The starting design was a 76-residue minibinder against an iron-sulfur cluster assembly accessory protein from Cyanophyceae. All structures and binding outcomes described here came from computation, not measurement.

Target sequence: MIQLTTAARQEIDRLRRRQKQPDAICRLNLQPSSCAEWAYALSLEPALGGAEDQIYEFDGIQLVVERSLLARIQGLKIDFAEDLTGGAFRFNNPLATESCRCGAAFATR

Starting binder sequence: GEVREYTEEELKEFYKENGFPERNARYNPVFFKDPDFDDDYFYAWRLRSADGIEYEVYFKPDKNGDILAKIRRIPQ

The two are predicted to dock like this:
């Protein structure tokens, strides 16, 4: 349903190691955005989610999303796009009707 | 080590001095918090110089509504 590319998984794992949290789960949240309706937010958390959470497993990374958010992000692809000058996370939400320039915020209206 | 704060103008100078394309902090795509910074700084992206030196860039809004940045060099 939700996809996490190999590149995105590797970057999350790198961040876990640098922050000395190799077992942290990765939470995906949506926050209000001035650029569009919602902004994606990824965070590392030390504990597994609760009953309100859906957990996805990607080769040793747990991606955790509150179930109330799933309808807004069905089929979301989380990537880490790299070139010769660096890299950044990118989000492709097939349900979005609008996205900000950088792809970090979206609307479904 | 210690990490200084950059204003948006100083960050643009950092990009220019190191040959990086400009990136706009106001369209920050991701909000990873870093426990080594205060809670207001979020990871934005990695940069890689022609020499292979890599950096992590973090942002937060300052008290005046501007954007502040921190840049951390990644050990090899």
């Amino acid at each position: 349903m939700i996809q996490l590319t190999t590149a995105a998984r590797q970057e999350i794992d790198r961040l876990r190691r640098r922050q000395k949290q190799p077992d942290a789960i990765c939470r995906l949240n949506l926050q209000p955005s001035s650029c569009a309706e919602w902004a994606y937010a990824l965070s590392l958390e030390p504990a597994l989610g609760g009953a309100e959470d859906q957990i996805y497993e990607f080769d040793g990374i747990q991606l955790v999303v509150e179930r109330s958010l799933l309808a807004r992000i069905q089929g979301l692809k989380i990537d880490f796009a790299e070139d010769l000058t660096g890299g950044a996370f990118r989000f492709n939400n097939p349900l979005a009707t609008e996205s900000c320039r950088c792809g970090a915020a979206f609307a479904t209206r | 080590g210690e990490v200084r704060e950059y204003t948006e103008e100083e960050l643009k100078e950092f990009y220019k001095e190191n040959g990086f394309p400009e990136r706009n902090a106001r369209y920050n795509p991701v909000f990873f918090k870093d426990p080594d910074f205060d809670d207001d700084y979020f990871y934005a992206w990695r940069l890689r110089s022609a020499d292979g030196i890599e950096y992590e860039v973090y942002f937060k809004p300052d008290k005046n509504g501007d954007i502040l940045a921190k840049i951390r060099r990644i050990p090899q």

A binder loop lay along the target strand containing Leu42, with binder Phe32 among target Ile12, Leu15, Cys26, Leu42, Leu44 and Phe89. The binder's second strand made backbone hydrogen bonds to target Thr85 and Gly87, and binder Asp34 and Glu56 formed salt bridges to Arg18 on a target helix.

## R46N + R72D

Binder Arg46 formed salt bridges with target Glu11 and Glu82 and touched Arg14 and Phe80, while binder Arg72 lay near the like-charged target Arg18. The design was predicted to bind far worse, and the start was kept. No reliable pose emerged. Asparagine may have been too short to cover Phe80, but either mutation could have been responsible.

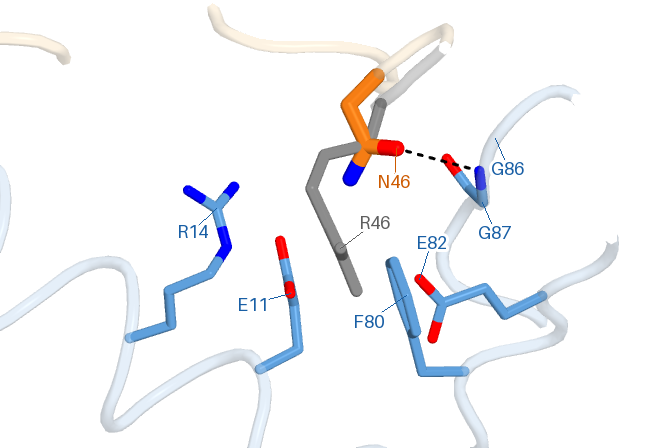
R46N near target Glu11, Arg14, Phe80 and Glu82, with the old side chain gray, the new one orange and target residues blue. Throughout, dashed lines are the polar contacts of just the one model drawn; a bond that most other predictions lack is treated as absent in the text.

## F32Y + R48T

Binder Phe32 filled the hydrophobic pocket around target Leu42, and binder Arg48 bonded to target Glu82 and the Asp83 backbone. Predicted affinity fell, so both were dropped. Tyr32 hydrogen-bonded to target Arg18 and Gln19 but left Ile12, Cys26 and Phe89, suggesting that its hydroxyl drew the ring out of the pocket. Thr48 kept only the backbone bond to target Thr85.

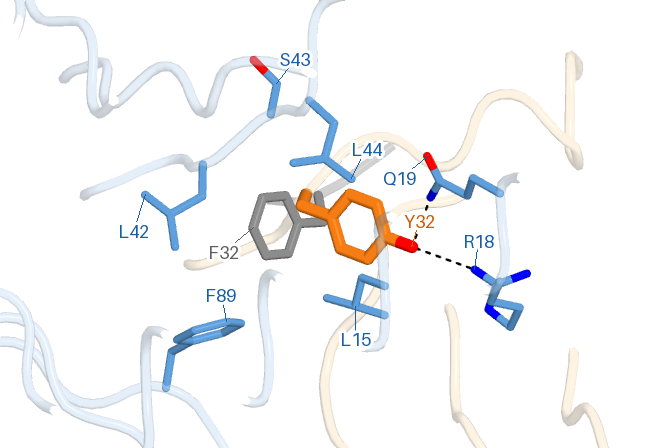
F32Y among target Leu15, Arg18, Gln19, Leu42 and Phe89.

## F31V + Y58E

Binder Phe31 rested on target Ala41, and binder Tyr58 hydrogen-bonded to target Arg18. The predicted effect was negative, and the start remained the best design so far. Val31 still touched Ala41 and Glu58 made a salt bridge with Arg18, so the contacts offered no clear explanation.

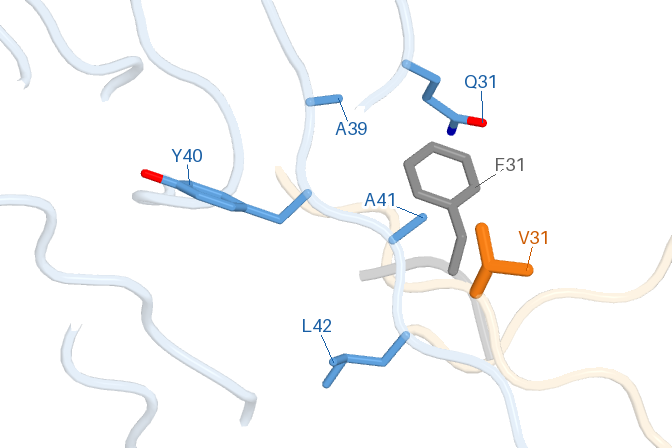
F31V beside target Tyr40, Ala41 and Leu42.

## R46Y + P61K

Binder Arg46 lay between target Glu11, Glu82 and the like-charged Arg14, while binder Pro61 had no lasting target contact. The pair was predicted to improve binding and was carried forward. Tyr46 lay against target Phe80, Glu82 and Gly86 and kept the backbone bond to Gly87, while Lys61 stayed clear. Target Arg14 gained contacts with binder Tyr43 and Glu56. A neutral ring may have covered this patch without repelling Arg14, though its effect was not isolated.

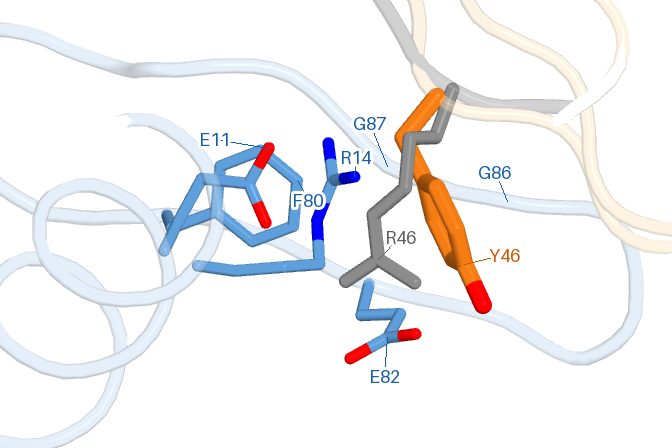
R46Y near target Arg14, Phe80, Glu82 and Gly86.

## R23I + F31W

In the best design so far, binder Arg23 hydrogen-bonded to target Thr85, and binder Phe31 touched target Gln31 and Ala41. Predicted affinity fell sharply, and neither was kept. Ile23 made no stable contact, and Trp31 retained Ala41 but lost Gln31. The missing hydrogen bond and the bulkier ring could both have contributed.

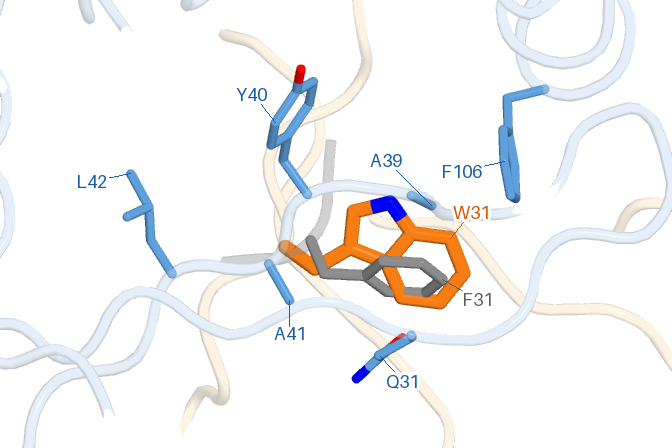
F31W beside target Gln31, Ala41 and Leu42.

## F32G + Y43F

Binder Phe32 contacted target Leu15, Leu42, Leu44 and Phe89. Binder Tyr43 shared Leu15 and Phe89 and hydrogen-bonded to target Glu11 and Arg14. The combination was predicted to be strongly deleterious and was discarded. The complex could not be modelled with confidence, plausibly because glycine emptied the pocket while phenylalanine lacked the bonding hydroxyl.

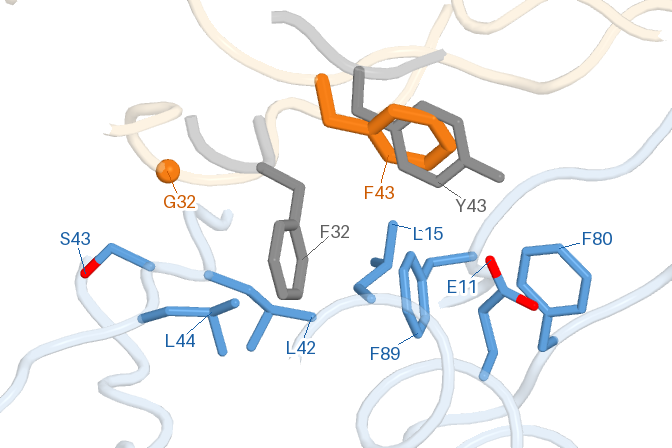
F32G + Y43F with target Glu11, Leu15, Leu42, Leu44 and Phe89.

## V30D + R72H

Binder Val30 sat against target Phe89 and Phe91, and binder Arg72 against target Arg18. This design was predicted to bind worse and was set aside. Asp30 hydrogen-bonded to target Gln31 instead, and His72 only grazed Arg18, which also lost its bonds to binder Asp34 and Tyr58. A carboxylate probably suited the aromatic surface poorly.

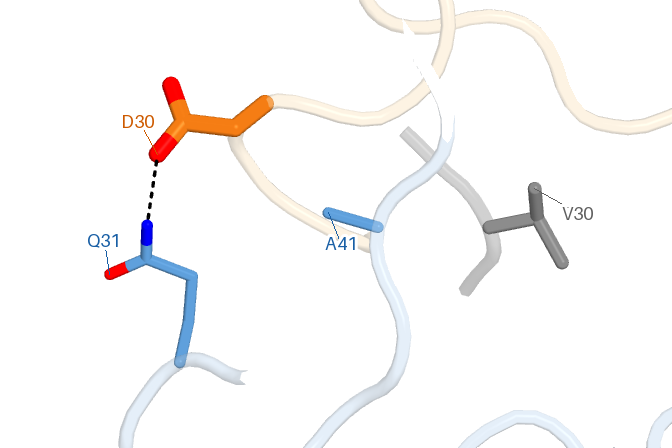
V30D near target Gln31 and Ala41, with the old binder overlaid on the new pose.

## F31S + I74W

Binder Phe31 touched target Gln31 and Ala41 and made a backbone bond to Leu42, while binder Ile74 just reached target Arg14. The mutations were predicted to impair binding and were not retained. Ser31 merely brushed Leu42. Trp74 settled against target Arg18, which lost its salt bridge to binder Asp34. The added packing apparently did not offset these losses.

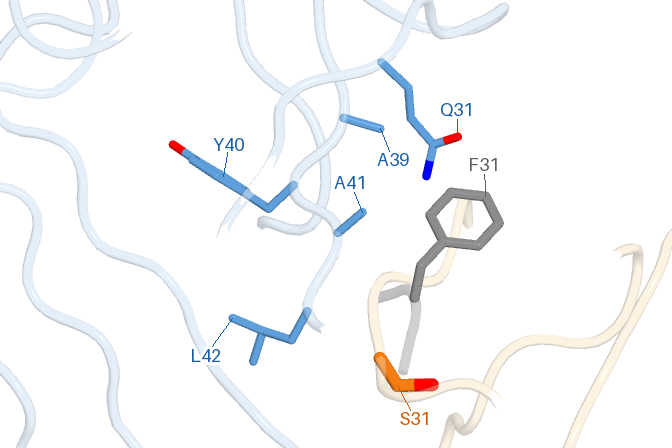
F31S beside target Gln31, Ala41 and Leu42.

## N28M + Y43N

Binder Asn28 lightly touched target Cys102 and Ala104, while binder Tyr43 spanned target Glu11, Arg14, Leu15 and Phe89. The predicted effect was strongly negative, leaving the best design so far unchanged. No dependable pose was found. Asparagine at 43 was probably too short to combine tyrosine's packing and hydrogen bonding.

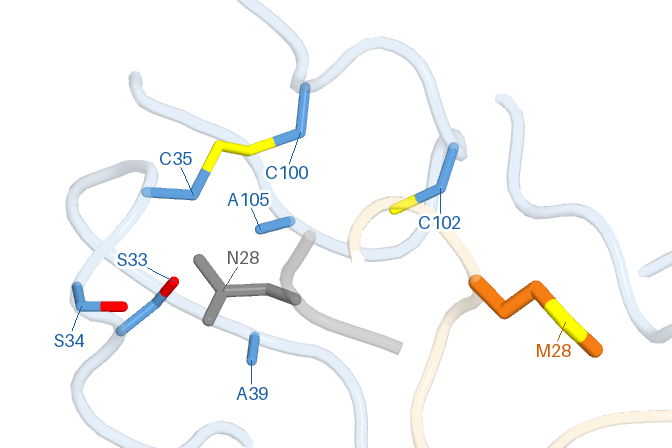
N28M near target Cys35, Cys100 and Cys102, with the variant overlaid on the earlier design's pose.

## F31W + D34T

Binder Phe31 lay on target Gln31 and Ala41, and binder Asp34 paired with target Arg18. Predicted affinity declined, and the pair was dropped. Trp31 only skimmed target Ala41 and Leu42, while Thr34 hydrogen-bonded to target Gln19. Looser packing and the lost salt bridge were both plausible causes.

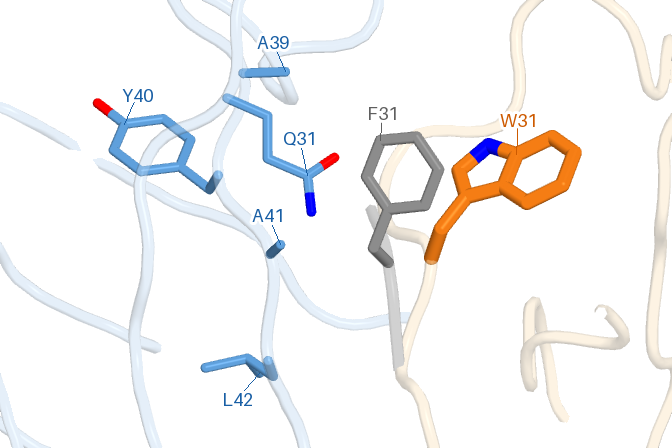
F31W near target Gln31, Tyr40, Ala41 and Leu42.

## D34N + Y46W

Binder Asp34 made the salt bridge to target Arg18, and binder Tyr46 covered target Phe80, Glu82 and Gly86. The design was predicted to bind much worse and was discarded. Trp46 preserved the tyrosine's contacts, whereas Asn34 had just a faint contact with target Gln19. Binder Val30 also gave way to Phe31 on target Phe89 and Phe91. The lost charge may have mattered, though the larger ring could not be excluded.

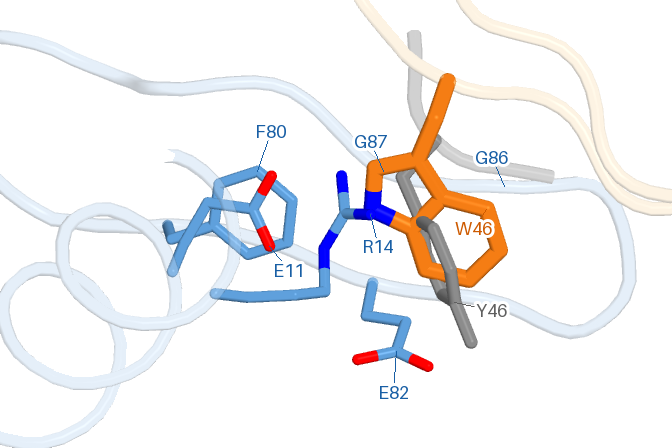
Y46W near target Phe80, Glu82, Gly86 and Gly87.

## Y27L + P29G

Binder Tyr27 leaned on target Cys102, and binder Pro29 grazed target Tyr40 and Ala104. The pair was predicted to be beneficial, making this the best design so far. Leu27 had no persistent contact and Gly29 remained peripheral, but their neighbours shifted. Binder Arg26 and Val30 gained hydrogen bonds to the backbones of target Phe89 and Tyr40, respectively, while binder Phe31 lost its bond to Leu42. Glycine's flexibility may have let the loop fit more closely, though Leu27 could have contributed.

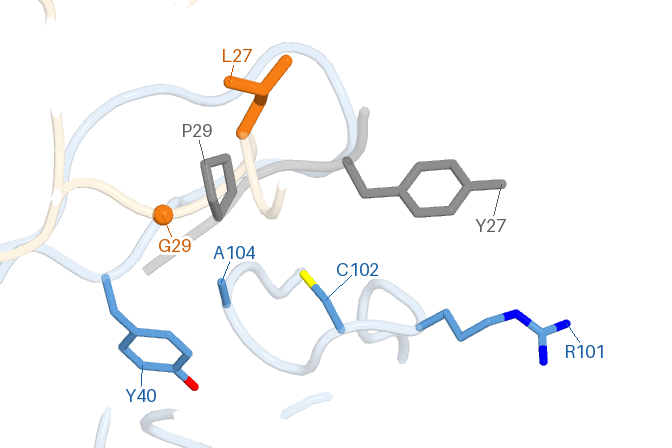
Y27L + P29G near target Tyr40, Cys102 and Ala104.

## W45M + E56D

Binder Trp45 covered target Gly87 and Ala88, and binder Glu56 both packed against and paired with target Arg14 and Arg18. The predicted effect was negative, and neither was adopted. Met45 made only slight contact. Asp56 kept both salt bridges but lost the packing and lay near the like-charged target Glu11. Both replacements seemed too small to cover the same surface.

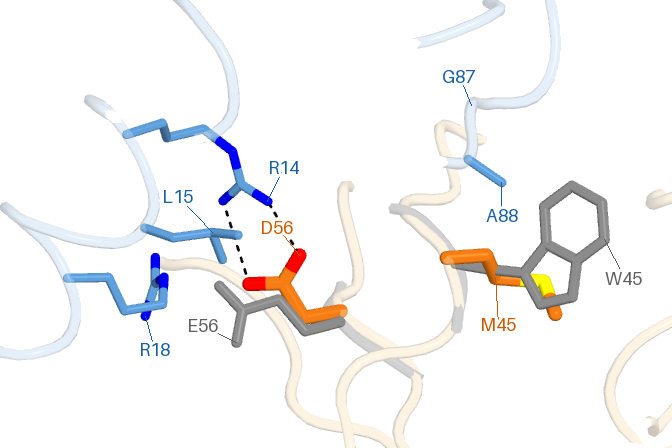
W45M + E56D with target Arg14, Arg18, Gly87 and Ala88.

## F31W + I74S

Binder Phe31 now nestled among target Tyr40, Leu42, Phe91 and Ala104, while binder Ile74 brushed target Arg14. Predicted affinity dropped steeply, and the design was set aside. Ser74 remained marginal, but Trp31 moved onto target Ala41, and binder Val30 lost its backbone bond to Tyr40. The indole was probably too large for that niche.

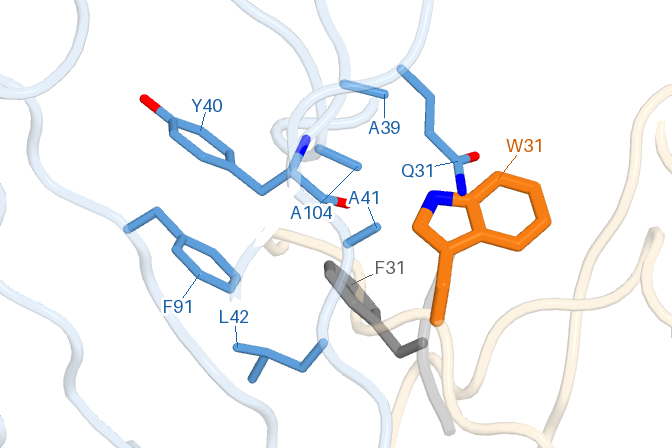
F31W near target Tyr40, Ala41, Phe91 and Ala104.

## P21S + F31Y

Binder Pro21 touched target Thr85, and binder Phe31 occupied the niche beside target Phe91. The mutations were predicted to impair binding greatly and were dropped. Ser21 lost steady contact, Tyr31 shifted to target Ala41, and the bonds from binder Arg26 and Val30 to the target Phe89 and Tyr40 backbones disappeared. The niche may have had no room or partner for a hydroxyl.

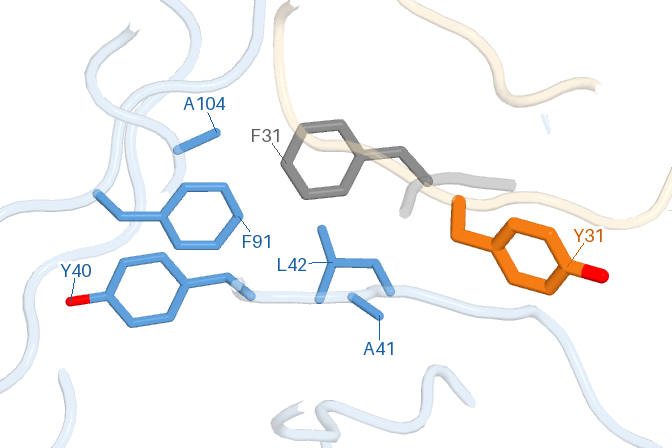
F31Y near target Tyr40, Ala41, Leu42 and Phe91.

## F31Y + Y43K

Binder Phe31 contacted target Tyr40, Leu42, Phe91 and Ala104, and binder Tyr43 linked target Glu11 and Arg14 with Leu15 and Phe89. The design was predicted to bind far worse and was not kept. Its pose was uncertain. Besides adding a hydroxyl at 31, the pair replaced a ring with a positive charge that may have been unwelcome near Arg14.

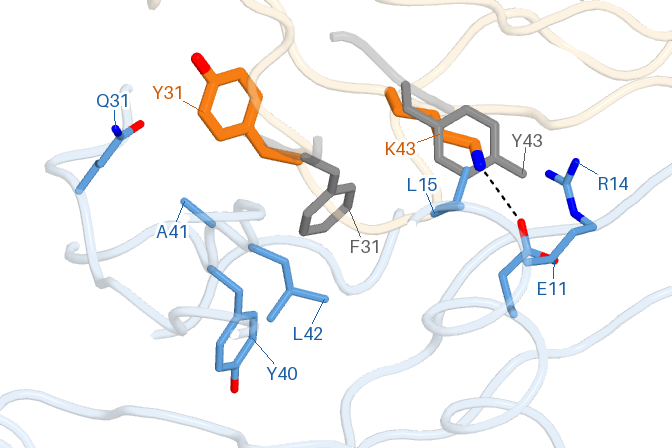
F31Y + Y43K with target Glu11, Arg14, Leu15, Tyr40 and Leu42.

## F20N + R72M

Binder Phe20 lay against target Thr85, and binder Arg72 against target Arg18. The predicted effect was strongly negative, so the best design so far stood. No convincing pose remained to explain it. Losing Phe20 may have disturbed the binder's fold or packing, and removing the like charge at 72 did not rescue the design.

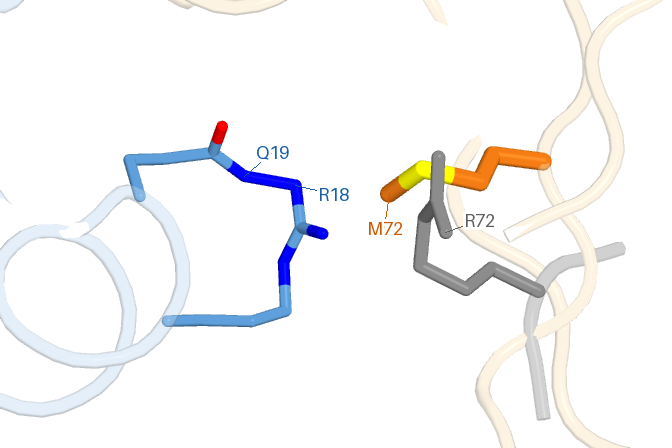
R72M near target Arg18 and Gln19.

## G29P + F31Y

Binder Gly29 lightly touched target Tyr40 and Ala104, next to binder Phe31 in its niche. The combination was predicted to be highly deleterious and was discarded. Pro29 grazed only Ala104, Tyr31 kept just a backbone bond to target Leu42, and binder Arg26 lost its bond to target Phe89. A stiffer loop and a more polar ring may both have spoiled the fit.

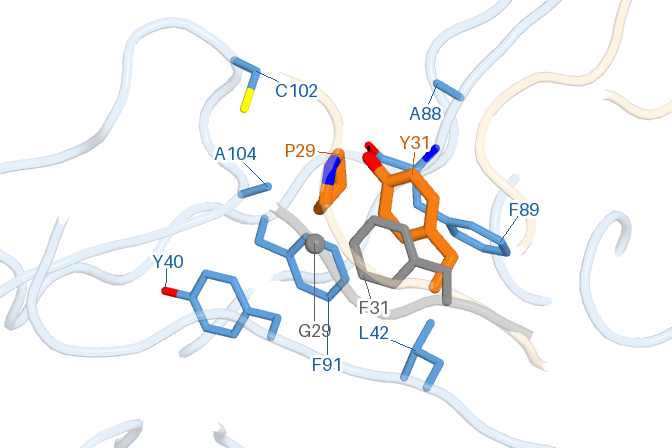
G29P + F31Y with target Tyr40, Leu42, Phe89, Phe91 and Ala104.

## K33L + L47Y

The backbone of binder Lys33 hydrogen-bonded to target Gln19, and binder Leu47 barely reached target Thr85 and Gly86. Predicted affinity fell a long way, and neither was retained. No reliable pose was obtained, and the modest original contacts did not explain so large an effect.

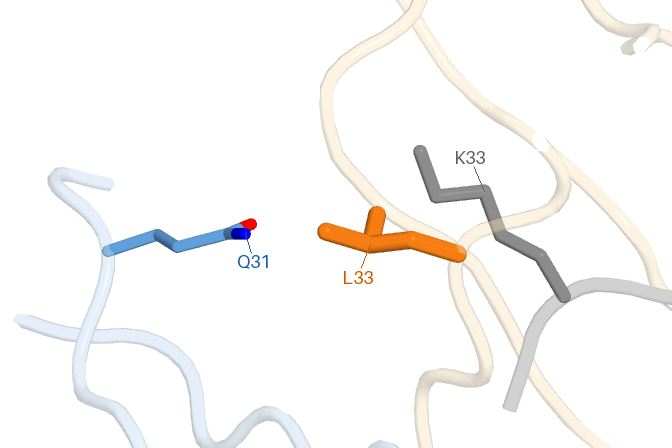
K33L near target Gln31.

## Final design

The best design overall carried Y27L + P29G + R46Y + P61K. It was predicted to bind far better than the start, with a confidently modelled interface.

Final binder sequence: GEVREYTEEELKEFYKENGFPERNARLNGVFFKDPDFDDDYFYAWYLRSADGIEYEVYFKKDKNGDILAKIRRIPQ

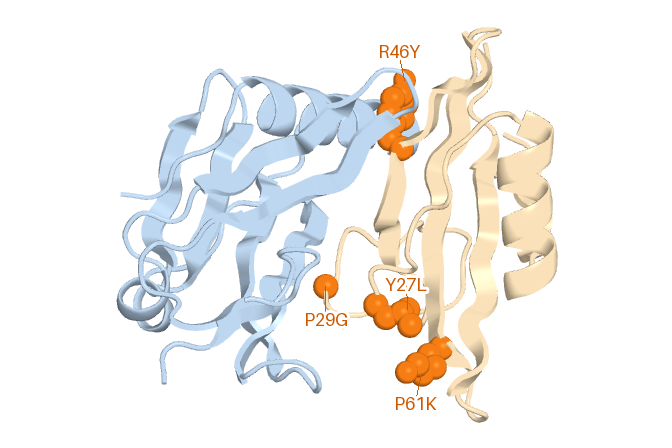
The whole final complex, with the target pale blue, the binder pale orange and side chains that differ from the start as orange spheres.

## What the predictions favored

The predictions favored two adjacent binder phenylalanines: Phe31 among target Tyr40, Leu42, Phe91 and Ala104, and Phe32 in the pocket lined by target Leu15, Cys26, Leu42, Leu44 and Phe89. They also favored hydrophobic Val30 and flexible Gly29 in this binder loop, which hydrogen-bonded to the target backbone.

On the binder's second strand, the preference was for aromatics: Tyr43 reaching target Glu11 and Arg14 with its hydroxyl, Trp45 over target Gly87 and Ala88, and Tyr46 over target Phe80. Charges fitted around this core, with binder Asp34 and Glu56 meeting the target's helical arginines and binder Arg48 meeting target Glu82.

Because mutations came in pairs, these individual preferences remained inferences. The predictions argued against changing the size or polarity of either phenylalanine, replacing Tyr43, neutralizing Asp34, or assuming that removing a like-charge contact, such as that of binder Arg72, would be enough to help.